# A nanobody against Fe2+ transport system protein A

A methionine on a strand near the N-terminus of Fe2+ transport system protein A, from Eubacteriales, offered a flexible, nonpolar side chain for a binder to lean on. Around it lay further strands, charged loops and the C-terminal tail. All structures and changes in binding described here came from computation, not experiment.

Target sequence: MMTLDKVRRGDMIKIVSIGSAGIKENALRMGINEGAVLTCAEVIPAGPVVLGKHRQEIAIGRNLARSINVELLARVGEARSVNSKLSGEPC

Starting nanobody: QVQLQESGGGLVQPGGSLRLSCAASGSISSFLRAGWYRQAPGKQRELVAAILSSGRTNYADSVKGRFTISRDNAKNTVYLQMNSLKPEDTAVYYCTAYYYSTQQFYWGQGTQVTVSS

The two are predicted to dock like this:
């Protein structure tokens, strides 16, 4: 499990948990909730992590990103292992 | 339900080119992400190219500069243009997409690409 500030451009991720209730409420208003599947559109050096949700892009500051735990579902250039049934991807 | 159909695979000499197509059918909304995996015999699947709903693309280092993923929104089709093909590109190529509306991954049946003299 990793935090959102560690994702790379092109990653597909699932939101696992979000820090305190206040942080969770703020994230929800931006369209980020536990269980959501998102893409990482861009990682700005020393800046925000830009996530894709359907037709929207959402910029998440690094401090907030450190409070969001994610599961990596797919990363370009990496071979997939046994956990593909959680993501629905072929084994 | 979404169905994905790949086409365009085949046998090609080293240095050659192929274009793979992945047409989606059924009732769908726009994908969140589409991509191409490949799997050589005895190896795990590798995600080699991805395109996001925004149009942003990403490539594995092994194919960067040689492969181009693109999309035709009107035809709901994703393409993989493969240039400068090498024997190590030999694999079954699978189209995949994740759709926001169904919150599921979908996969094609695969198309064989063989790069050999």
């Amino acid at each position: 499990m990793m935090t959102l500030d560690k994702v790379r451009r092109g990653d597909m991720i699932k939101i696992v948990s979000i820090g305190s209730a206040g942080i969770k409420e703020n994230a929800l208003r931006m369209g980020i909730n536990e269980g959501a599947v998102l893409t990482c559109a861009e990682v700005i050096p020393a800046g925000p992590v830009v996530l894709g949700k359907h037709r929207q892009e959402i910029a998440i500051g690094r401090n907030l990103a450190r409070s969001i735990n994610v599961e990596l579902l797919a990363r370009v250039g990496e071979a997939r292992s046994v956990n593909s049934k959680l993501s629905g991807e072929p084994c | 339900q979404v169905q994905l159909q790949e086409s365009g695979g085949g046998l090609v000499q080293p240095g050659g080119s192929l274009r793979l197509s992945c047409a989606a059918s059924g009732s769908i909304s726009s994908f969140l992400r589409a991509g191409w995996y490949r799997q050589a015999p005895g190896k795990q699947r590798e995600l080699v190219a991805a395109i996001l709903s925004s149009g942003r693309t990403n490539y594995a280092d092994s194919v960067k500069g040689r492969f181009t993923i693109s999309r035709d929104n009107a035809k709901n089709t994703v393409y993989l243009q493969m240039n400068s093909l090498k024997p190590e590109d030999t694999a079954v190529y699978y189209c995949t997409a994740y759709y926001y509306s169904t919150q599921q991954f979908y996969w094609g049946q695969g198309t064989q690409v063989t790069v050999s003299s």

Residues are numbered sequentially along each chain, not by an antibody scheme. At the start, the nanobody's Arg33, Tyr98 and Phe105 surrounded that methionine, Met12, while its framework touched the target's tail. Every mutation below was in the nanobody.

## Step 1: Leu52 to Tyr and Tyr59 to Phe

The modelled interface deteriorated. Leu52 in CDR2 had rested on the target's Thr39 and Ala41, whereas Tyr59 only grazed Val76. The variant had no reliable pose. A ring may be too bulky at 52, but the two mutations were not separated.

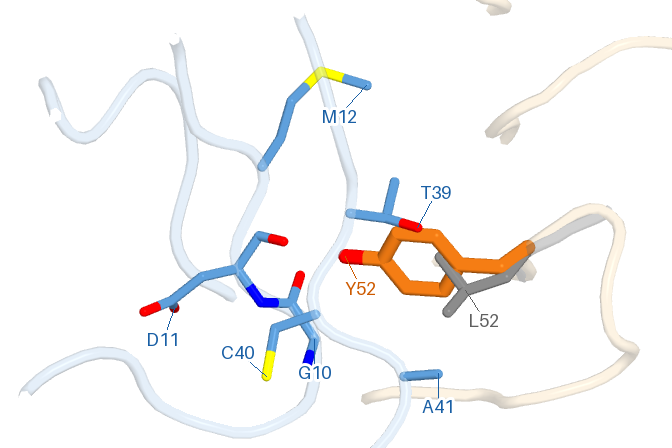
Leu52 to Tyr, overlaid on the earlier pose near Thr39 and Ala41, with the old side chain gray, the new one orange and target residues blue. Throughout, dashed lines are the polar contacts of just the one model drawn; the text goes by what most predictions agree on, which may be fewer bonds.

## Step 2: Phe105 to Gly

Computed binding went down. Phe105 in CDR3 had covered the target's Met12 and Leu73, and without it no convincing complex emerged. Glycine probably left that greasy patch bare and made the loop floppier.

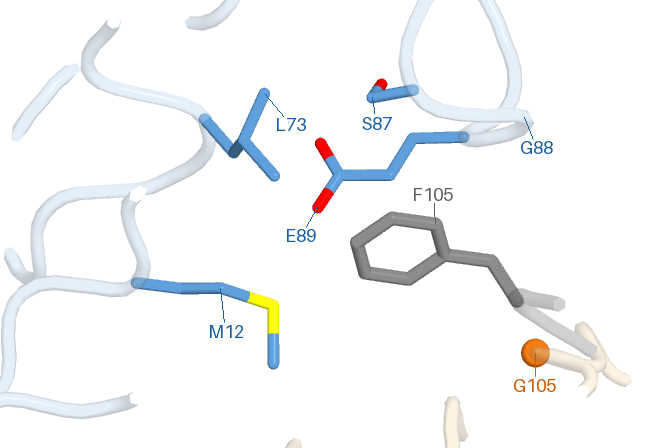
Phe105 to Gly, overlaid on the earlier pose near Met12 and Leu73.

## Step 3: Asn58 to Val and Phe105 to Ser

This pair was predicted to bind more weakly, and its placement was uncertain. Asn58 in CDR2 had lain against the target's Arg9 and Val76. Small, polar serine seems a poor cover for Met12 and Leu73, though valine may have contributed.

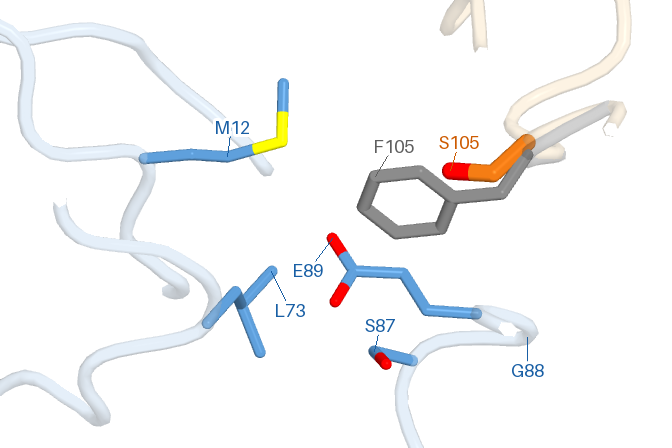
Phe105 to Ser, overlaid on the earlier pose beside Met12 and Leu73.

## Step 4: Asn58 to His and Phe105 to Tyr

Again the modelled interface deteriorated, with no dependable pose. Tyrosine kept the ring but added a hydroxyl, possibly unwelcome beside the target's Met12 and Leu73. Histidine near its Arg9 could equally have been responsible.

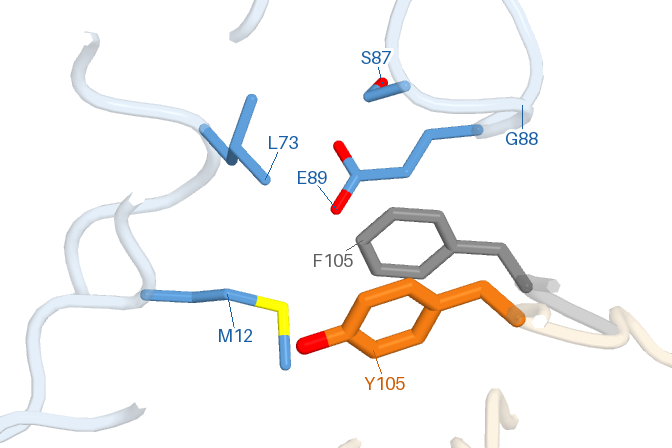
Phe105 to Tyr, overlaid on the earlier pose by Met12 and Leu73.

## Step 5: Leu32 to Phe and Gln104 to Glu

The modelled interface improved, and both mutations were kept. In CDR1, Leu32 had touched the target's Val37, Leu38, Thr39 and Lys53; Phe32 retained Thr39 and reached Met12. Position 104 made no steady contact before or after.

Elsewhere, the nanobody's Leu52 lost Ala41, but its framework engaged the tail: Arg45 formed a salt bridge with Glu89, and Trp107 met Gly88 and hydrogen-bonded to the Ser87 backbone. The whole binder may have resettled, so neither mutation can take sole credit.

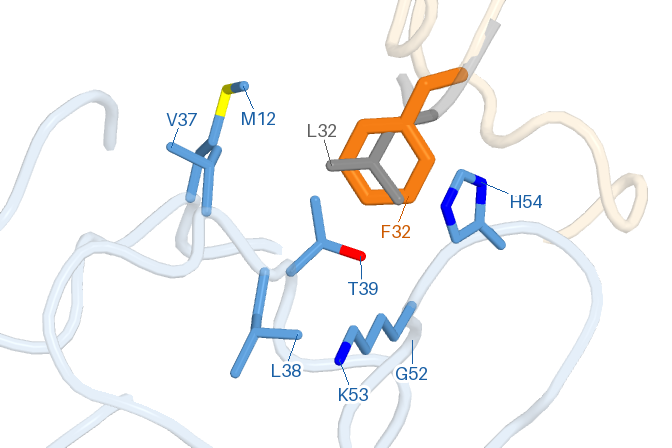
Leu32 to Phe, with Met12, Val37, Leu38, Thr39 and Lys53.

## Step 6: Arg33 to Trp

Computed binding went up, and Trp33 joined the best design so far. Arg33 in CDR1 had touched the target's Met12 and hydrogen-bonded to its Gly10 backbone. Tryptophan gave up that bond but spanned Met12 and Ala74, while the framework's Leu47 gained Ala74 and Arg75. A broad ring probably suited this nonpolar surface better than a charge did.

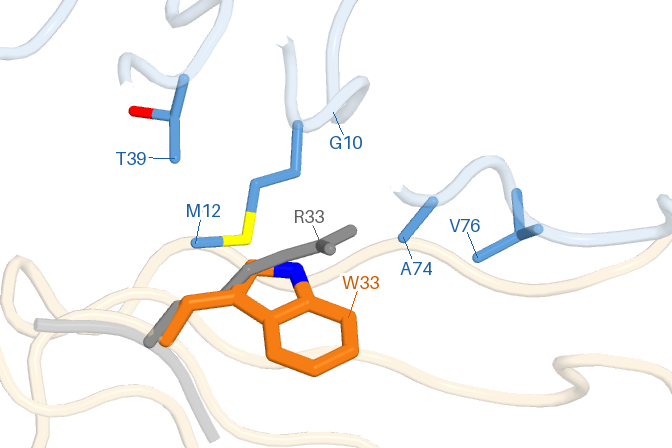
Arg33 to Trp, with Gly10, Met12 and Ala74.

## Step 7: Leu52 to Asn

The variant was predicted to bind more weakly. Leucine had sat against the target's Thr39, which the polar asparagine scarcely reached. The nanobody's Arg45 also lost a hydrogen bond to the Pro90 backbone, and gains at Phe32 and Ser53 did not compensate. Leucine's nonpolar shape apparently mattered here.

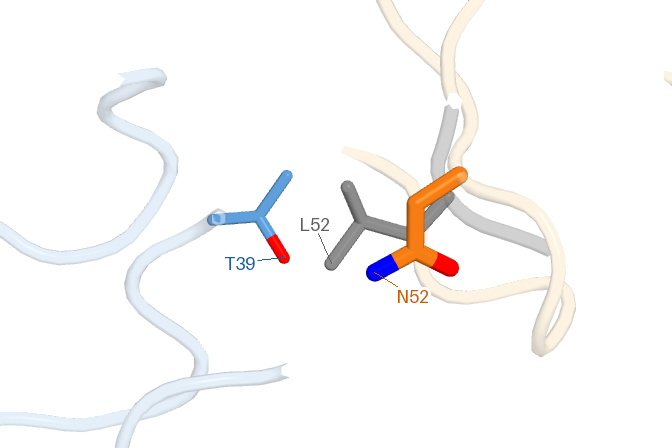
Leu52 to Asn, beside Thr39.

## Step 8: Phe32 to Leu and Phe105 to His

Computed binding fell sharply, and no trustworthy pose remained. Phe32 had been touching the target's Met12, Thr39 and His54, and Phe105 its Met12, Leu73 and Leu86. Leucine had been workable at 32 originally, which makes the polar histidine the likelier cause, without proving it.

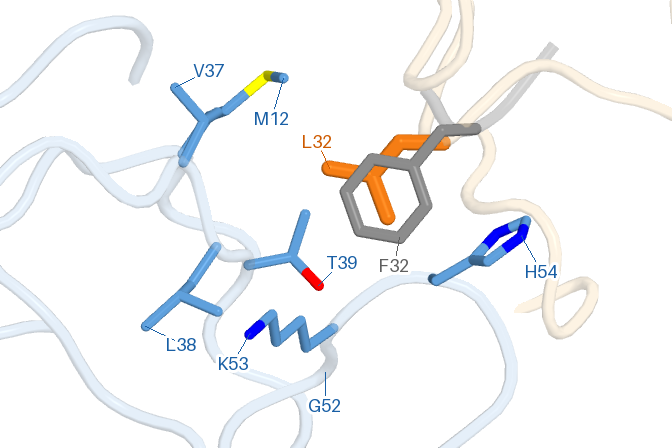
Phe32 to Leu, overlaid on the earlier pose near Met12, Thr39 and His54.

## Step 9: Tyr100 to Leu and Phe105 to Ile

The modelled interface deteriorated badly. Tyr100 in CDR3 had lain against the target's Lys53 and His54, and Phe105 on the Met12 patch. With both rings gone, the binder could not be placed with confidence. Greasiness alone seemed insufficient at one position or both.

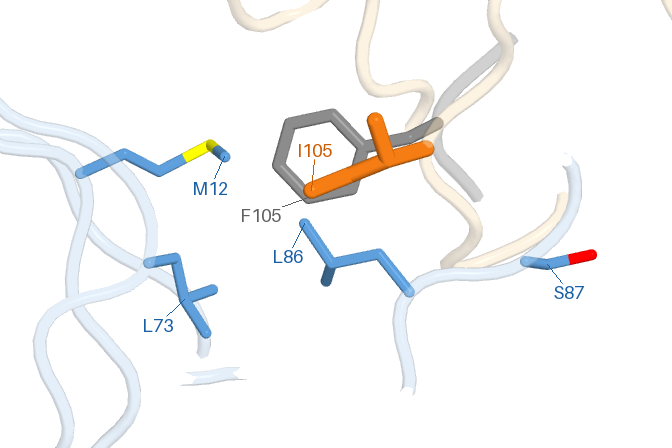
Phe105 to Ile, with Met12, Leu73 and Leu86.

## Step 10: Arg56 to His and Asn58 to Gln

Computed binding was essentially unchanged, and neither mutation was kept. Arg56 in CDR2 had formed a salt bridge with the target's Glu42 while sitting near its like-charged Arg9. Histidine only brushed Ala41, Glu42 and Glu57, and Gln58 added Arg9 to the Val76 contact. Losing an attraction and a repulsion together may have evened out.

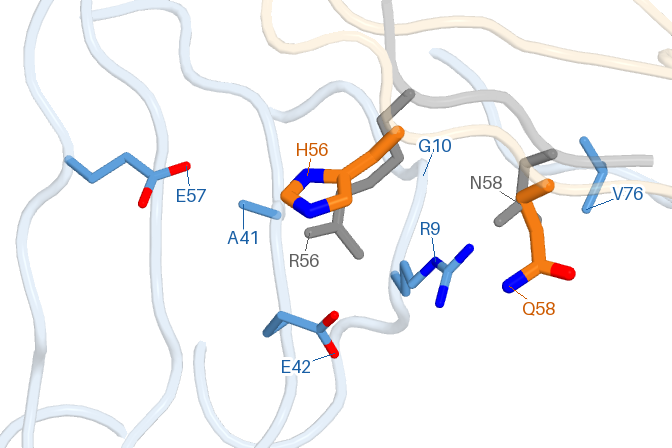
Arg56 to His and Asn58 to Gln, with Arg9, Glu42 and Val76.

## Step 11: Arg56 to Tyr

The modelled interface held level, so Arg56 stayed. Tyrosine traded the Glu42 salt bridge and the nearby like charge for packing against the target's Arg9 and Gly10. That salt bridge thus appeared replaceable.

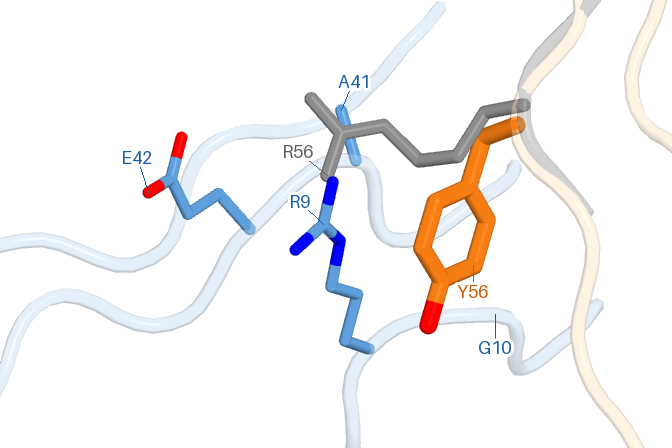
Arg56 to Tyr, with Arg9, Gly10 and Glu42.

## Step 12: Tyr100 to Phe and Glu104 to Pro

This variant was predicted to bind far more weakly and lacked a credible pose. Position 100 lost its hydroxyl beside the target's Lys53 and His54. Glu104 had hardly touched Ser87, but proline restricts the backbone and may have distorted CDR3. The contacts do not show which mattered.

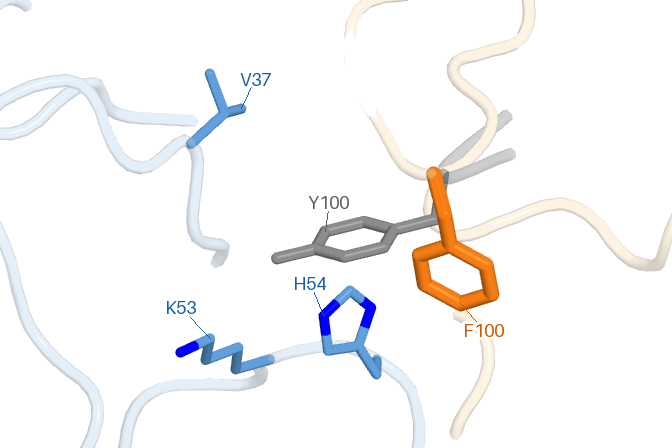
Tyr100 to Phe, with Val37, Lys53 and His54.

## Step 13: Phe32 to Thr and Arg56 to Asn

Computed binding dropped steeply, leaving the pose unresolved. Since Arg56 had tolerated other replacements, suspicion falls on threonine, perhaps too short and polar to replace a ring against the target's Met12, Thr39 and His54. Neither mutation was tested alone.

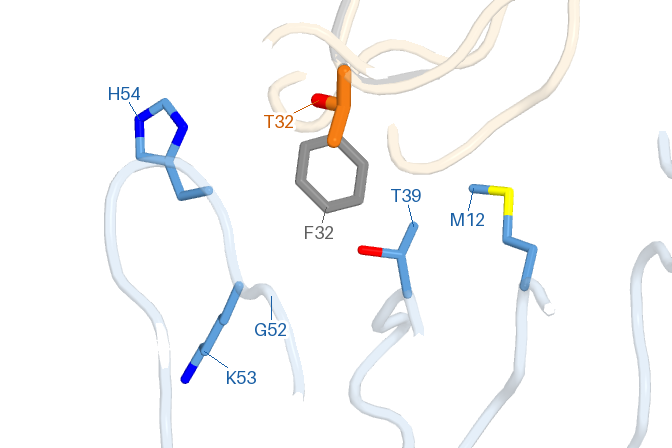
Phe32 to Thr, overlaid on the earlier pose by Met12, Thr39 and His54.

## Step 14: Ser53 to Thr and Phe105 to Leu

The modelled interface deteriorated. In CDR2, threonine skimmed the target's His54 just as serine had. Leu105 held on to Leu86 but lost Met12 and Leu73, the likelier explanation despite some new contacts elsewhere.

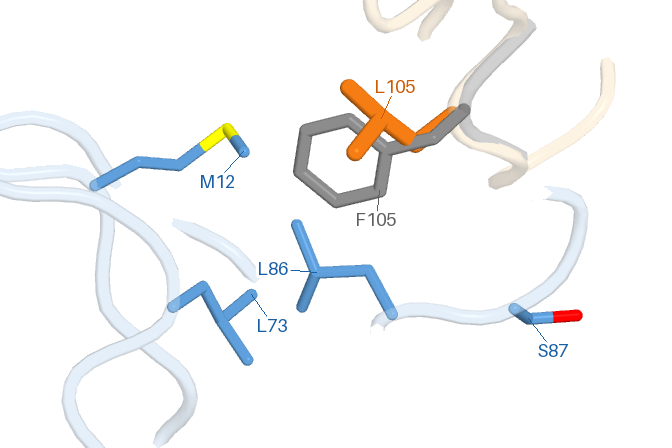
Phe105 to Leu, with Met12, Leu73 and Leu86.

## Step 15: Tyr98 to Ser

Much weaker binding was predicted. Tyr98 in CDR3 had bridged the target's Met12 and Val37; serine made only glancing contact with Met12, and the nanobody's Tyr100 lost His54. The ring probably both covered the strands and supported its own loop.

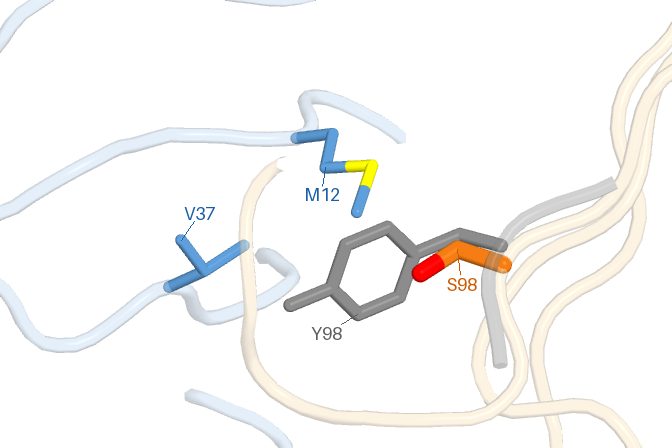
Tyr98 to Ser, with Met12 and Val37.

## Step 16: Phe32 to Met and Asn58 to Tyr

Computed binding rose, and both mutations were kept. Met32 left the target's Met12 and Thr39, retained His54 and picked up Leu38. Where Asn58 had touched only Val76, tyrosine also reached Arg9, Gly10 and Ala41, hydrogen-bonding to the Ala41 backbone.

The nanobody's Trp33 gained Thr39, Leu52 regained Ala41, Ser53 bonded to the His54 backbone, and Arg56 no longer sat near Arg9. Tyrosine's reach is an appealing explanation, but its effect was not separated from methionine's.

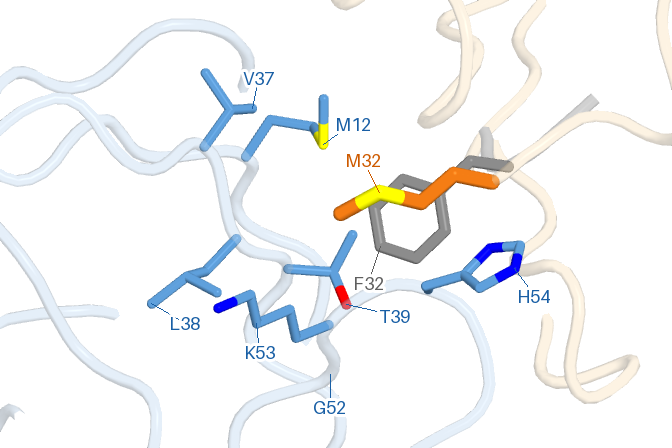
Phe32 to Met, with Met12, Leu38, Thr39 and His54.

## The resulting design

The best design overall came from step 16 and carried Met32, Trp33, Tyr58 and Glu104. It was predicted to bind far more tightly than the starting nanobody, with a confidently modelled interface.

Final sequence: QVQLQESGGGLVQPGGSLRLSCAASGSISSFMWAGWYRQAPGKQRELVAAILSSGRTYYADSVKGRFTISRDNAKNTVYLQMNSLKPEDTAVYYCTAYYYSTQEFYWGQGTQVTVSS

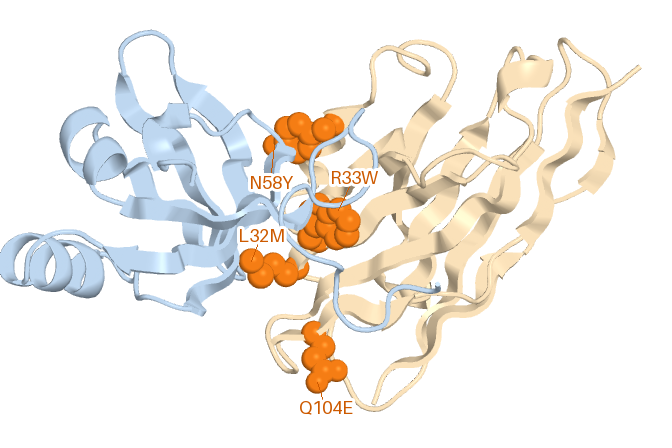
The whole final complex, target pale blue and binder pale orange, with side chains that differ from the start as orange spheres.

## What this target wants

The predictions favor aromatic cover around the target's Met12: the binder's Trp33 toward Ala74, Tyr98 toward Val37, and Phe105 toward Leu73 and Leu86. They also favor Leu52 on Thr39 and Ala41. Paired mutations gave less direct support for a large nonpolar residue at 32, Tyr58 between Arg9 and Ala41, and Tyr100 against Lys53 and His54. The framework's Arg45, Leu47 and Trp107 held the target's C-terminal stretch but were never varied. Position 56 looked comparatively permissive.

The models argue against shrinking Tyr98, making position 52 polar or replacing Phe105, since every variant without that phenylalanine was predicted to bind more weakly, even those with another ring or a greasy side chain.